The starting design is a nanobody that lies across a helix and the neighbouring strands of its target, the KEOPS complex Pcc1-like subunit from an unclassified Methanoregula. Every structure and outcome described here, and so every conclusion about binding, comes from computational prediction rather than measurement.

Target sequence: MQIEGTISTTHERAGCVADALRPDNLSSMETRAEGDRVITTISGRQVRSVIATVDDYLMNLAIAEDACSVSPHTAGAGRTRPAGKQEPR

Starting nanobody: QVKLEESGGGLVQAGGSLRLSCAASGSIDSNYAMGWFRQAPGKEREFVADILLRVDFKYYADSVKGRFTIYRDNYKNTVYLQMNSLKPEDTAVYYCNALNHKLDLDYWGQGTQVTVSS

Predicted starting complex, target first:
């Protein structure tokens, strides 16, 4: 008996998040980015194993999202970008 | 104490549809998985579908994927199993289950019979 589920999450930098997750993925997981979504398929033969894999994945997802987020402060003066300037995204 | 009450079983022709409901009473929180198992005569109980309540993560046995859909009511401790394209092989007693895997707490309903005739 095979068990399979798919989890989809929305991220501002979905490509970055998916790339950060793949080195840590187990063979039971497959992760891809589509637009602003990260989509991961999780499989297994036992319910408890699938649950444990989801728990591990969600922890790694939070770490990847933090690594792909913009710094909590921006370069330059003040807390907002000066008028007429753009920072890369 | 958690009590689970199934409903929605019955007799249906092959190709038909049924929706099972499982209402939970008692202390169910987001640390539970709720879902469905089934047992046909002379067979062991087998997994059908489950939903992790914390993240709304849904997973299925490969024998029902694409035909069955599990979902919950956002305002109730109720989980549904929509069963489409039913086959005679789906004939079984369907049991609702609630599992808190971190506390090793496991609750079962009394079961509801689903019979699919050819």
């Amino acid at each position: 008996m095979q068990i399979e589920g798919t989890i989809s999450t929305t991220h501002e930098r979905a490509g970055c998040v998916a790339d950060a997750l793949r080195p840590d993925n187990l063979s039971s997981m497959e992760t891809r980015a589509e637009g602003d979504r990260v989509i991961t398929t999780i499989s297994g033969r036992q319910v408890r194993s699938v649950i444990a894999t989801v728990d591990d994945y969600l922890m790694n997802l939070a770490i990847a999202e933090d690594a792909c987020s913009v710094s909590p402060h921006t370069a330059g003066a003040g807390r907002t970008r000066p008028a007429g300037k753009q920072e890369p995204r | 104490q958690v009590k689970l009450e199934e409903s929605g079983g019955g007799l249906v022709q092959a190709g038909g549809s049924l929706r099972l409901s499982c209402a939970a009473s008692g202390s169910i929180d987001s640390n539970y998985a709720m879902g469905w198992f089934r047992q046909a005569p002379g067979k062991e109980r087998e997994f059908v579908a489950d939903i992790l309540l914390r993240v709304d993560f849904k997973y299925y046995a490969d024998s029902v994927k694409g035909r069955f859909t599990i979902y919950r009511d956002n305002y109730k401790n109720t989980v549904y199993l929509q069963m489409n394209s039913l086959k005679p092989e789906d004939t079984a007693v369907y049991y609702c289950n609630a599992l808190n895997h971190k506390l090793d707490l496991d609750y079962w309903g009394q079961g509801t019979q689903v019979t699919v005739s050819s």

Residues are numbered sequentially along each chain, not by an antibody scheme. The binder's CDR2 residues L52, V55, F57 and Y59, with framework F47, cover a hydrophobic patch that includes target I3 and I7 on the strands and V47, V50, I51, V54 and L58 on the helix. Binder Y60 and D62 form backbone hydrogen bonds with target E4 and Q2, and binder K65 makes a salt bridge with that same E4. From CDR3, H101 hydrogen-bonds to target D55 and D104 pairs with target R48.

## D50Y and L52S

What happens when CDR2 takes D50Y and L52S together? Binder D50 only grazes target V47, while L52 rests against target I51 and V54.

The modelled interface deteriorates, and the variant cannot be placed reliably on the target. Serine may leave the hydrophobic helix face uncovered, or tyrosine may crowd it, but the effects cannot be separated.

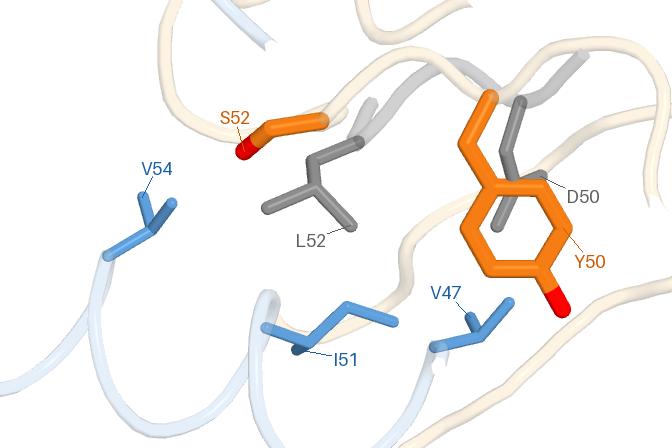
D50Y and L52S near target V47, I51 and V54, with old side chains in gray, new ones in orange and target residues in blue. These views use one predicted model apiece and draw its polar contacts as dashes; the text counts only contacts that most of the models share.

## D104E

Binder D104, in CDR3, forms a salt bridge with target R48. How does D104E, with the same charge on a longer side chain, compare?

It brings a predicted loss, with no dependable binding position. The extra reach and flexibility may suit this arrangement poorly, though there are no contacts to confirm that.

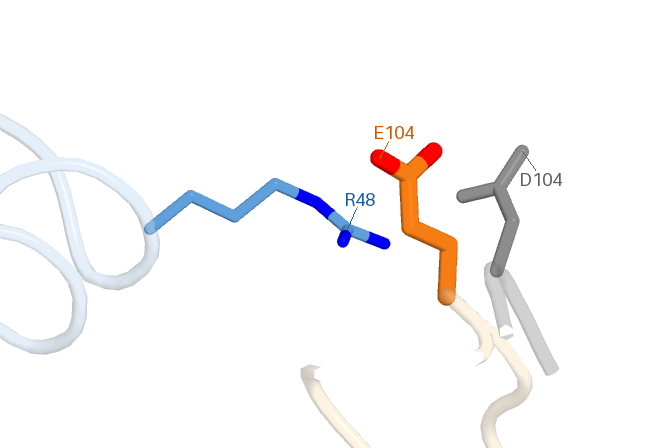
D104E beside target R48.

## L52F

What does L52F do to the starting design, where the binder's leucine lies against target I51 and V54?

The modelled interface deteriorates and the binder's placement becomes uncertain. Phenylalanine is hydrophobic too, so the difficulty may be fitting a rigid ring among the present neighbours.

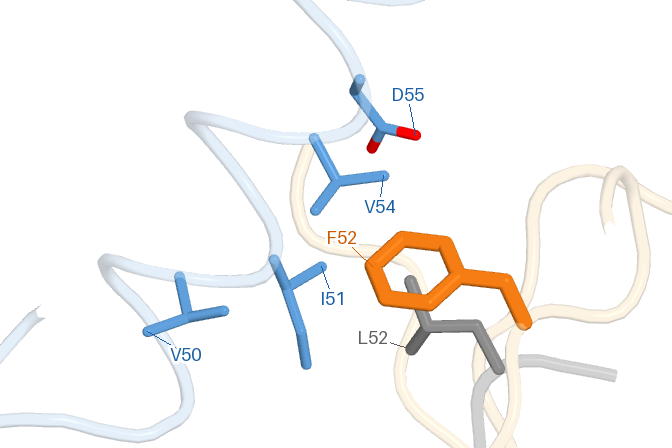
L52F with target V50, I51, V54 and D55.

## D50Q

Binder D50 is a charged residue just within reach of target V47. What follows from making it neutral with D50Q?

A predicted loss follows, again without a trustworthy pose. Glutamine and the earlier tyrosine are both uncharged and larger than aspartate, so either size or charge could matter.

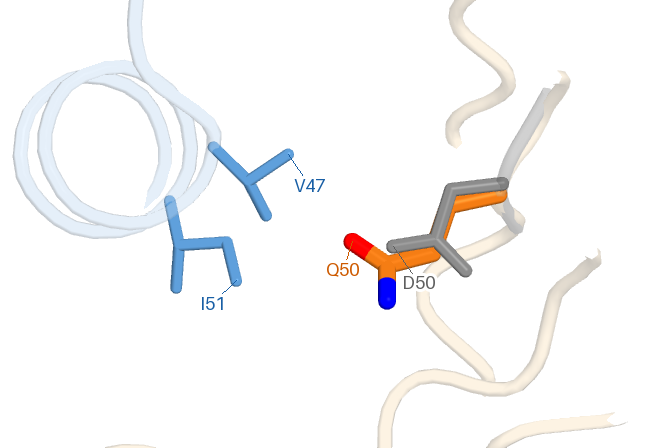
D50Q near target V47 and I51.

## L99S

How does CDR3 respond to L99S, which replaces a leucine that lightly brushes target R48 and I51?

The modelled interface deteriorates, and no clear docking position emerges. Such faint contacts hardly explain the result; the leucine's hydrophobic bulk may help support the loop.

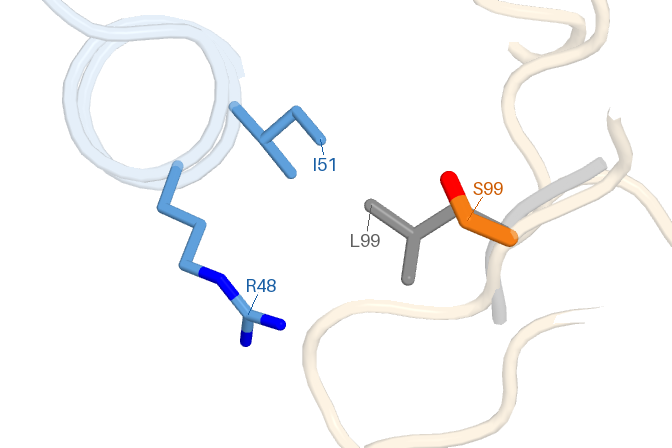
L99S near target R48 and I51.

## Y59F and N100H

What comes of pairing Y59F in CDR2 with N100H in CDR3? Binder Y59 sits against target I3, V47 and V50, while N100 has no consistent contact with the target.

The predicted gain is large, and this variant becomes the current lead. F59 keeps the tyrosine's partners and adds target I51, while H100 still makes no lasting contact. Dropping a hydroxyl plausibly suits such nonpolar surroundings, but the histidine could be acting through the loop, so the gain belongs to the pair.

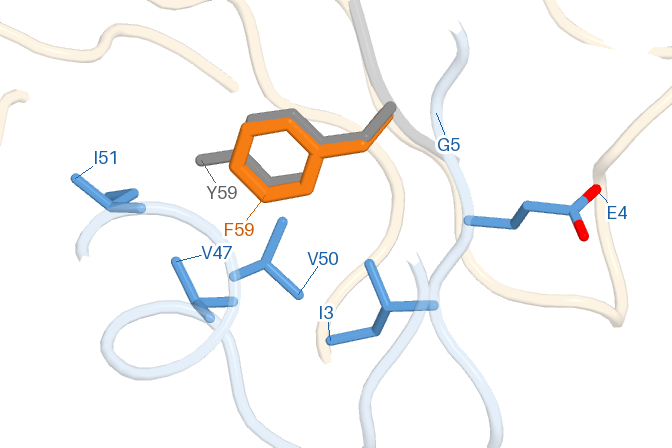
Y59F with target I3, E4, G5, V47, V50 and I51.

## F59L

Binder F59 now touches target I3, V47, V50 and I51. What if F59L trades its ring for a branched hydrophobic chain?

The result is a predicted loss. Of those partners, leucine keeps only V50, which suggests that it is too small to span the space between strand and helix.

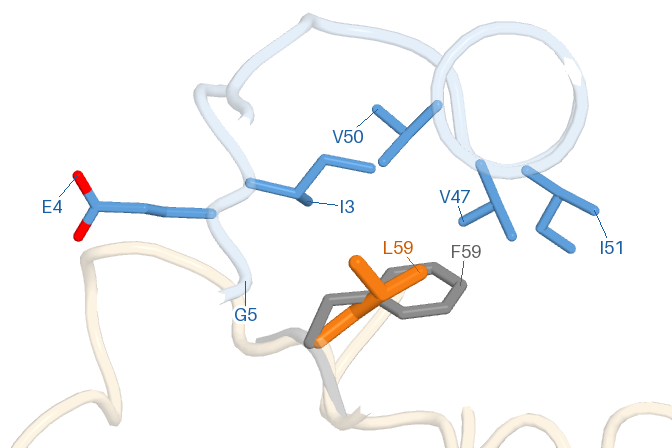
F59L among target I3, E4, G5, V47, V50 and I51.

## L52R and H101Y

How does the current lead fare with L52R and H101Y? Binder L52 contacts target I51 and V54, and H101 leans on target I51 while hydrogen-bonding to D55.

The modelled interface deteriorates, and the binder adopts a different pose. R52 meets target A52 and forms a salt bridge with D55. Y101 lies along target S49, A52, T53 and D56, hydrogen-bonding to D56 and through a backbone group to T53. These polar contacts apparently do not make up for the original fit, though neither substitution can be blamed alone.

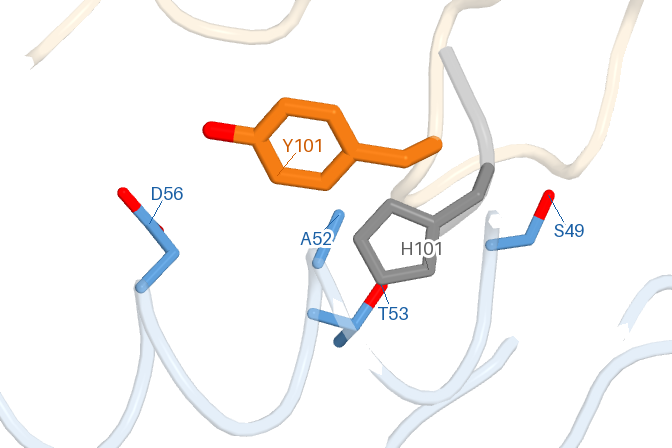
H101Y with target S49, A52, T53 and D56, the old binder laid onto the new pose.

## L99I

In the current lead, binder L99 presses against target R48. What difference does its isomer make in L99I?

The modelled interface improves, and the variant takes over as the current lead. I99 still touches R48, and binder H100 and L103 gain backbone hydrogen bonds to that arginine. Meanwhile binder D104 loses its salt bridge to it, and L52 loses contact with target I51. Isoleucine branches closer to the backbone and may favor a CDR3 shape that holds R48 better.

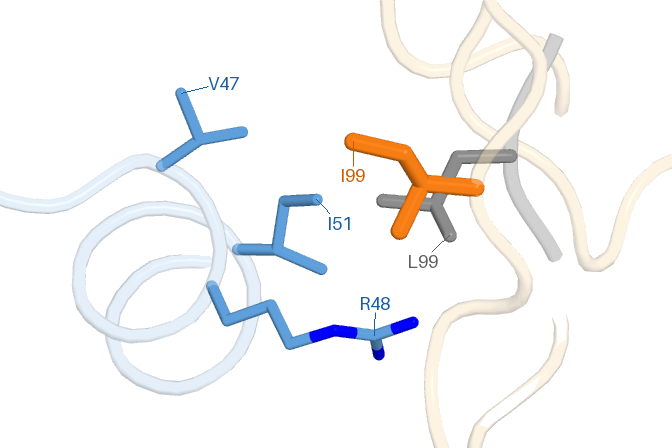
L99I beside target V47, R48 and I51.

## L52F with I99 in place

Binder L52 now rests only on target V54. How does L52F behave in this setting?

It produces a large predicted loss. The ring reaches both target I51 and V54, and binder F37, F57 and H101 gain contacts with target V47, V50 and A52, respectively. However, the hydrogen bonds from binder H100 to target R48 and from H101 to target D55 disappear, as does binder A61's contact with target M1. The ring seems to be accommodated at the expense of CDR3's polar contacts.

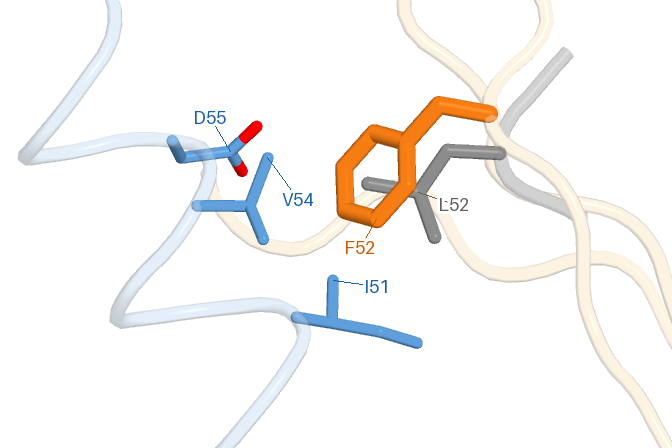
L52F with target I51, V54 and D55.

## H100G

Binder H100 meets target R48 through a backbone hydrogen bond. What happens when H100G removes its side chain?

The modelled interface deteriorates sharply. G100 has no stable target contact, binder I99 leaves target R48, and H101 leaves target I51, although binder Y32 now touches I51. Glycine's flexibility probably loosens the loop, so even a backbone contact can depend on the side chain.

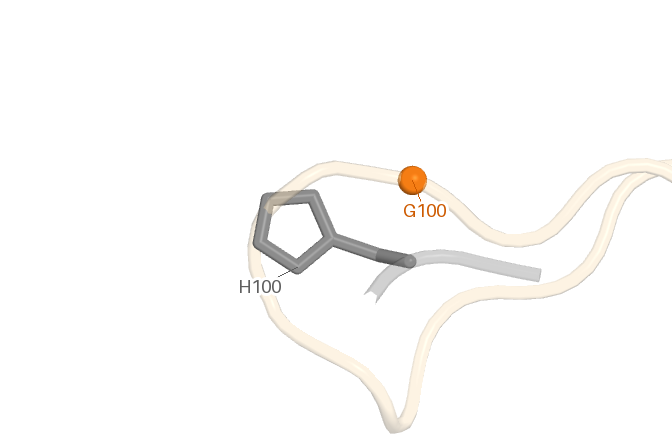
H100G, with the old binder laid onto the new pose and no target residue close enough to draw.

## L52F and F57W

What if L52F comes with F57W? In the current lead, binder L52 touches target V54, and binder F57 covers target G5, T6, I7 and V54.

There is a predicted gain, and both substitutions are carried forward. F52 contacts target I51 and V54, while W57 keeps I7 and V54 and extends to target Y57 and L58. Binder F59 gives up target V47 and gains E4 and G5, binder F37 picks up V47, and binder F47 loses target M1.

Since L52F alone does much worse in the same lead, the tryptophan makes the difference, perhaps by letting the neighbouring rings settle into a new arrangement. F57W is not tested alone, so whether F52 adds anything is unknown.

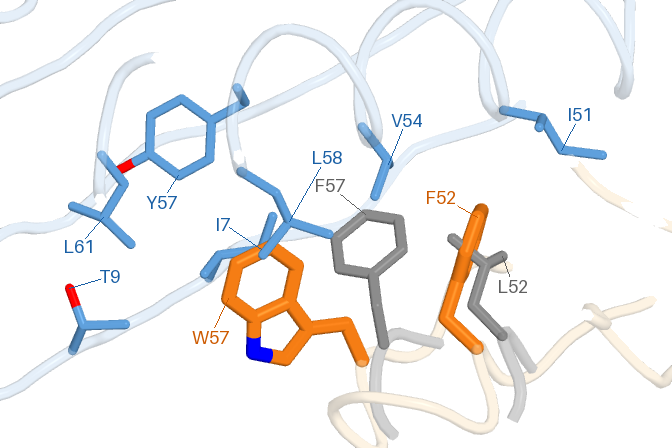
F57W and L52F with target I7, T9, I51, V54, Y57, L58 and L61.

## F59H and L103Q

Binder F59 now nestles among target I3, E4, G5, I42, V50 and V54, while L103 in CDR3 just skims target R48. How do the more polar residues of F59H and L103Q compare?

The predicted loss is large, and no convincing pose remains. Burying histidine's nitrogens in a mostly hydrophobic pocket is a plausible cause, but the glutamine may also contribute.

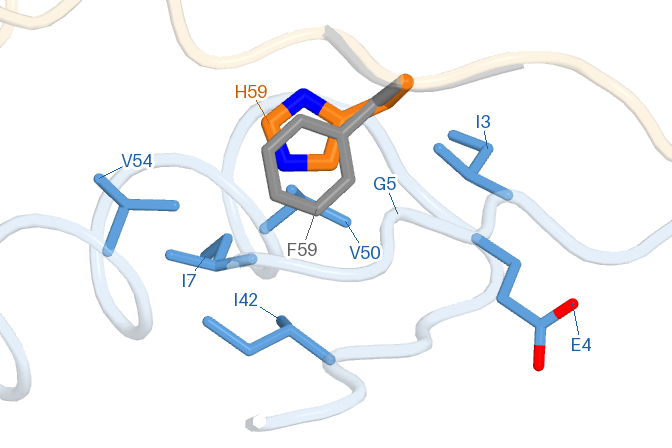
F59H among target I3, I7, I42, V50 and V54, the variant laid onto the earlier design's pose.

## F59W

What does the larger ring system of F59W do where binder F59 sits between the target's strands and helix residues V50 and V54?

The modelled interface deteriorates greatly, leaving the binder without a reliable position. Taken with the leucine variant, this suggests a pocket of limited size that leucine underfills and tryptophan overfills.

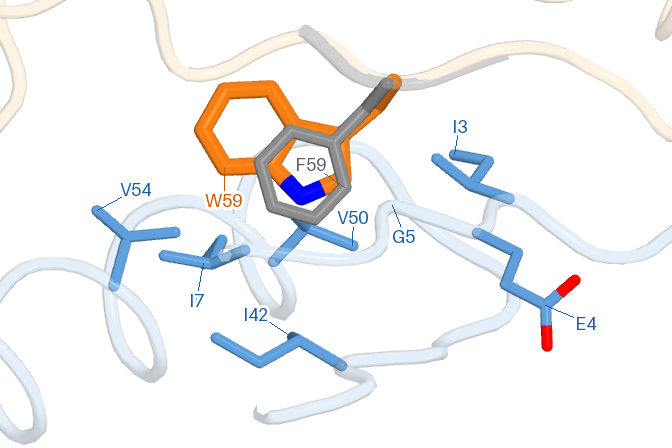
F59W among target I3, I7, I42, V50 and V54, the variant laid onto the earlier design's pose.

## R54N

Binder R54, in CDR2, makes no regular contact with the target. What is the effect of R54N?

The modelled interface improves, making this variant the current lead. N54 only brushes target L58, too little to explain the gain. Removing a long, charged side chain beside the hydrophobic patch may help, as might a change in the loop's preferred turn.

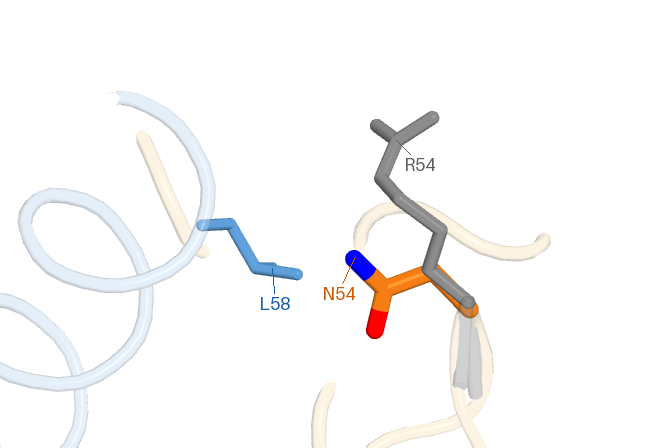
R54N near target L58.

## F52N and F59Y

How does the current lead take F52N together with F59Y? Binder F52 lies on target I51 and V54, and F59 fills the pocket lined by target I3, I42, V50 and V54.

A large predicted loss results, and the placement is no longer dependable. Both substitutions bring polar groups to a hydrophobic surface, which may be costly, but their shares cannot be told apart.

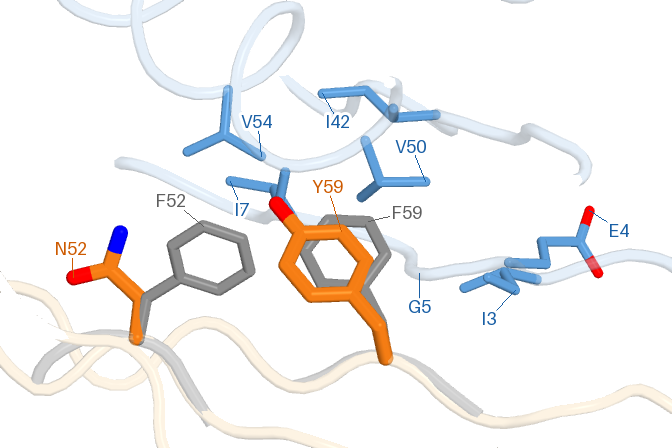
F59Y and F52N with target I3, I42, V50 and V54, the variant laid onto the earlier design's pose.

## I99S

Binder I99 now contacts target V47, R48 and I51. What changes with I99S?

The modelled interface deteriorates. Serine retains only a faint touch on I51. As with the earlier L99S, a small polar residue seems unable to supply the bulk needed between CDR3 and the helix.

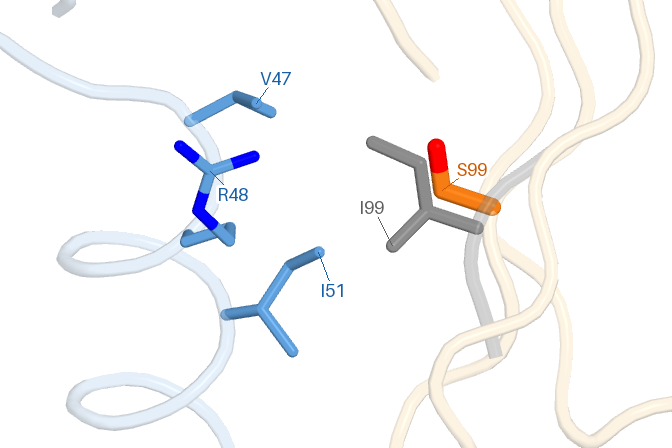
I99S beside target V47, R48 and I51.

## V55T and K58I

What do V55T and K58I do in CDR2? Binder V55 rests on target L58, and binder K58 has only glancing contact with target E4 and G5.

The modelled interface is essentially unchanged, and the current lead stays as it is. T55 and I58 make the same contacts as the residues they replace. Threonine's shape resembles valine's and binder position 58 is peripheral, which may explain the tolerance, although opposing effects could also cancel.

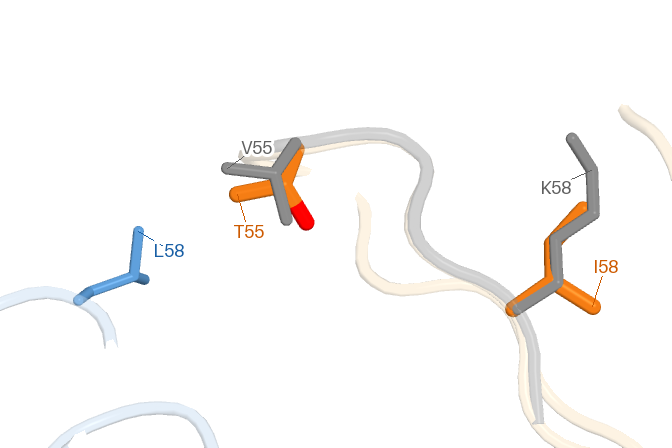
V55T and K58I, with target L58 drawn.

## F59E

What happens when F59E puts a negative charge in place of the binder's ring among target I3, E4, G5, I42, V50 and V54?

The predicted loss is large, and the binder shifts to another pose, where E59 lies against target R13 and forms a salt bridge with it. A carboxylate is probably too costly to bury in the original pocket, and its new partner does not compensate.

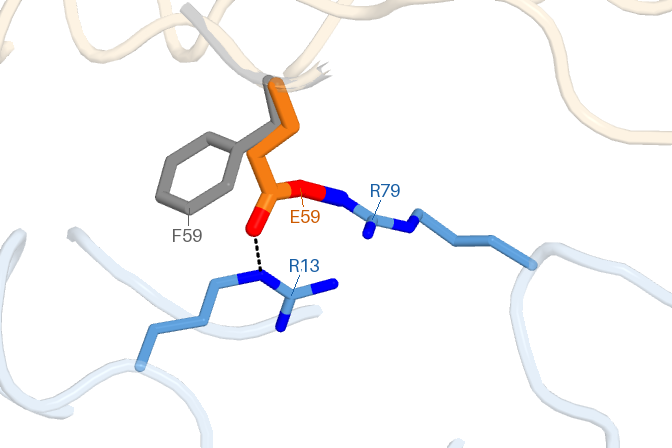
F59E with target R13 and R79, the old binder laid onto the new pose.

## What this target wants from a binder

The best design overall carries L52F, R54N, F57W, Y59F, L99I and N100H. Its interface is confidently predicted and represents a large predicted gain over the start.

Final nanobody: QVKLEESGGGLVQAGGSLRLSCAASGSIDSNYAMGWFRQAPGKEREFVADIFLNVDWKFYADSVKGRFTIYRDNYKNTVYLQMNSLKPEDTAVYYCNAIHHKLDLDYWGQGTQVTVSS

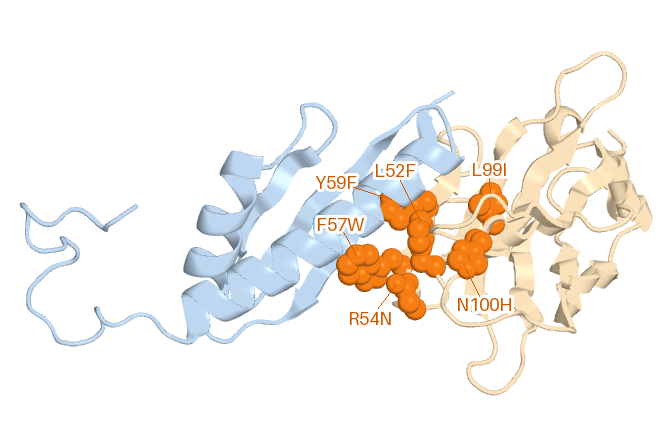
The whole final complex, with the target in pale blue, the binder in pale orange and the side chains that differ from the start as orange spheres.

The predictions favor closely fitted hydrophobic cover between the target's helix and strands. Binder position 59 is central, and phenylalanine suits it better than smaller leucine, larger tryptophan or charged glutamate. Binder W57 extends the cover to target I7, Y57 and L58, and F52 covers target I51 and V54, but that ring is favored only alongside W57. Nearby, asparagine is preferred to arginine at binder position 54, while threonine at 55 and isoleucine at 58 are tolerated together.

In CDR3, the models favor isoleucine at 99 and histidine over glycine at 100. In the final complex, binder H100 and L103 hold target R48 through backbone hydrogen bonds, and D106 adds a salt bridge. Binder H101 hydrogen-bonds to target D55, and K102 pairs with its charge. The framework completes the interface, with F37 and F47 on target V47 and Y60, D62 and K65 securing the strand at target Q2 and E4.

The predictions argue against polar residues at binder positions 52 and 59, though most of those were tried in pairs, and against serine at 99 or glycine at 100. They also give no support to replacing binder D50 or lengthening D104, both tested only in the starting design.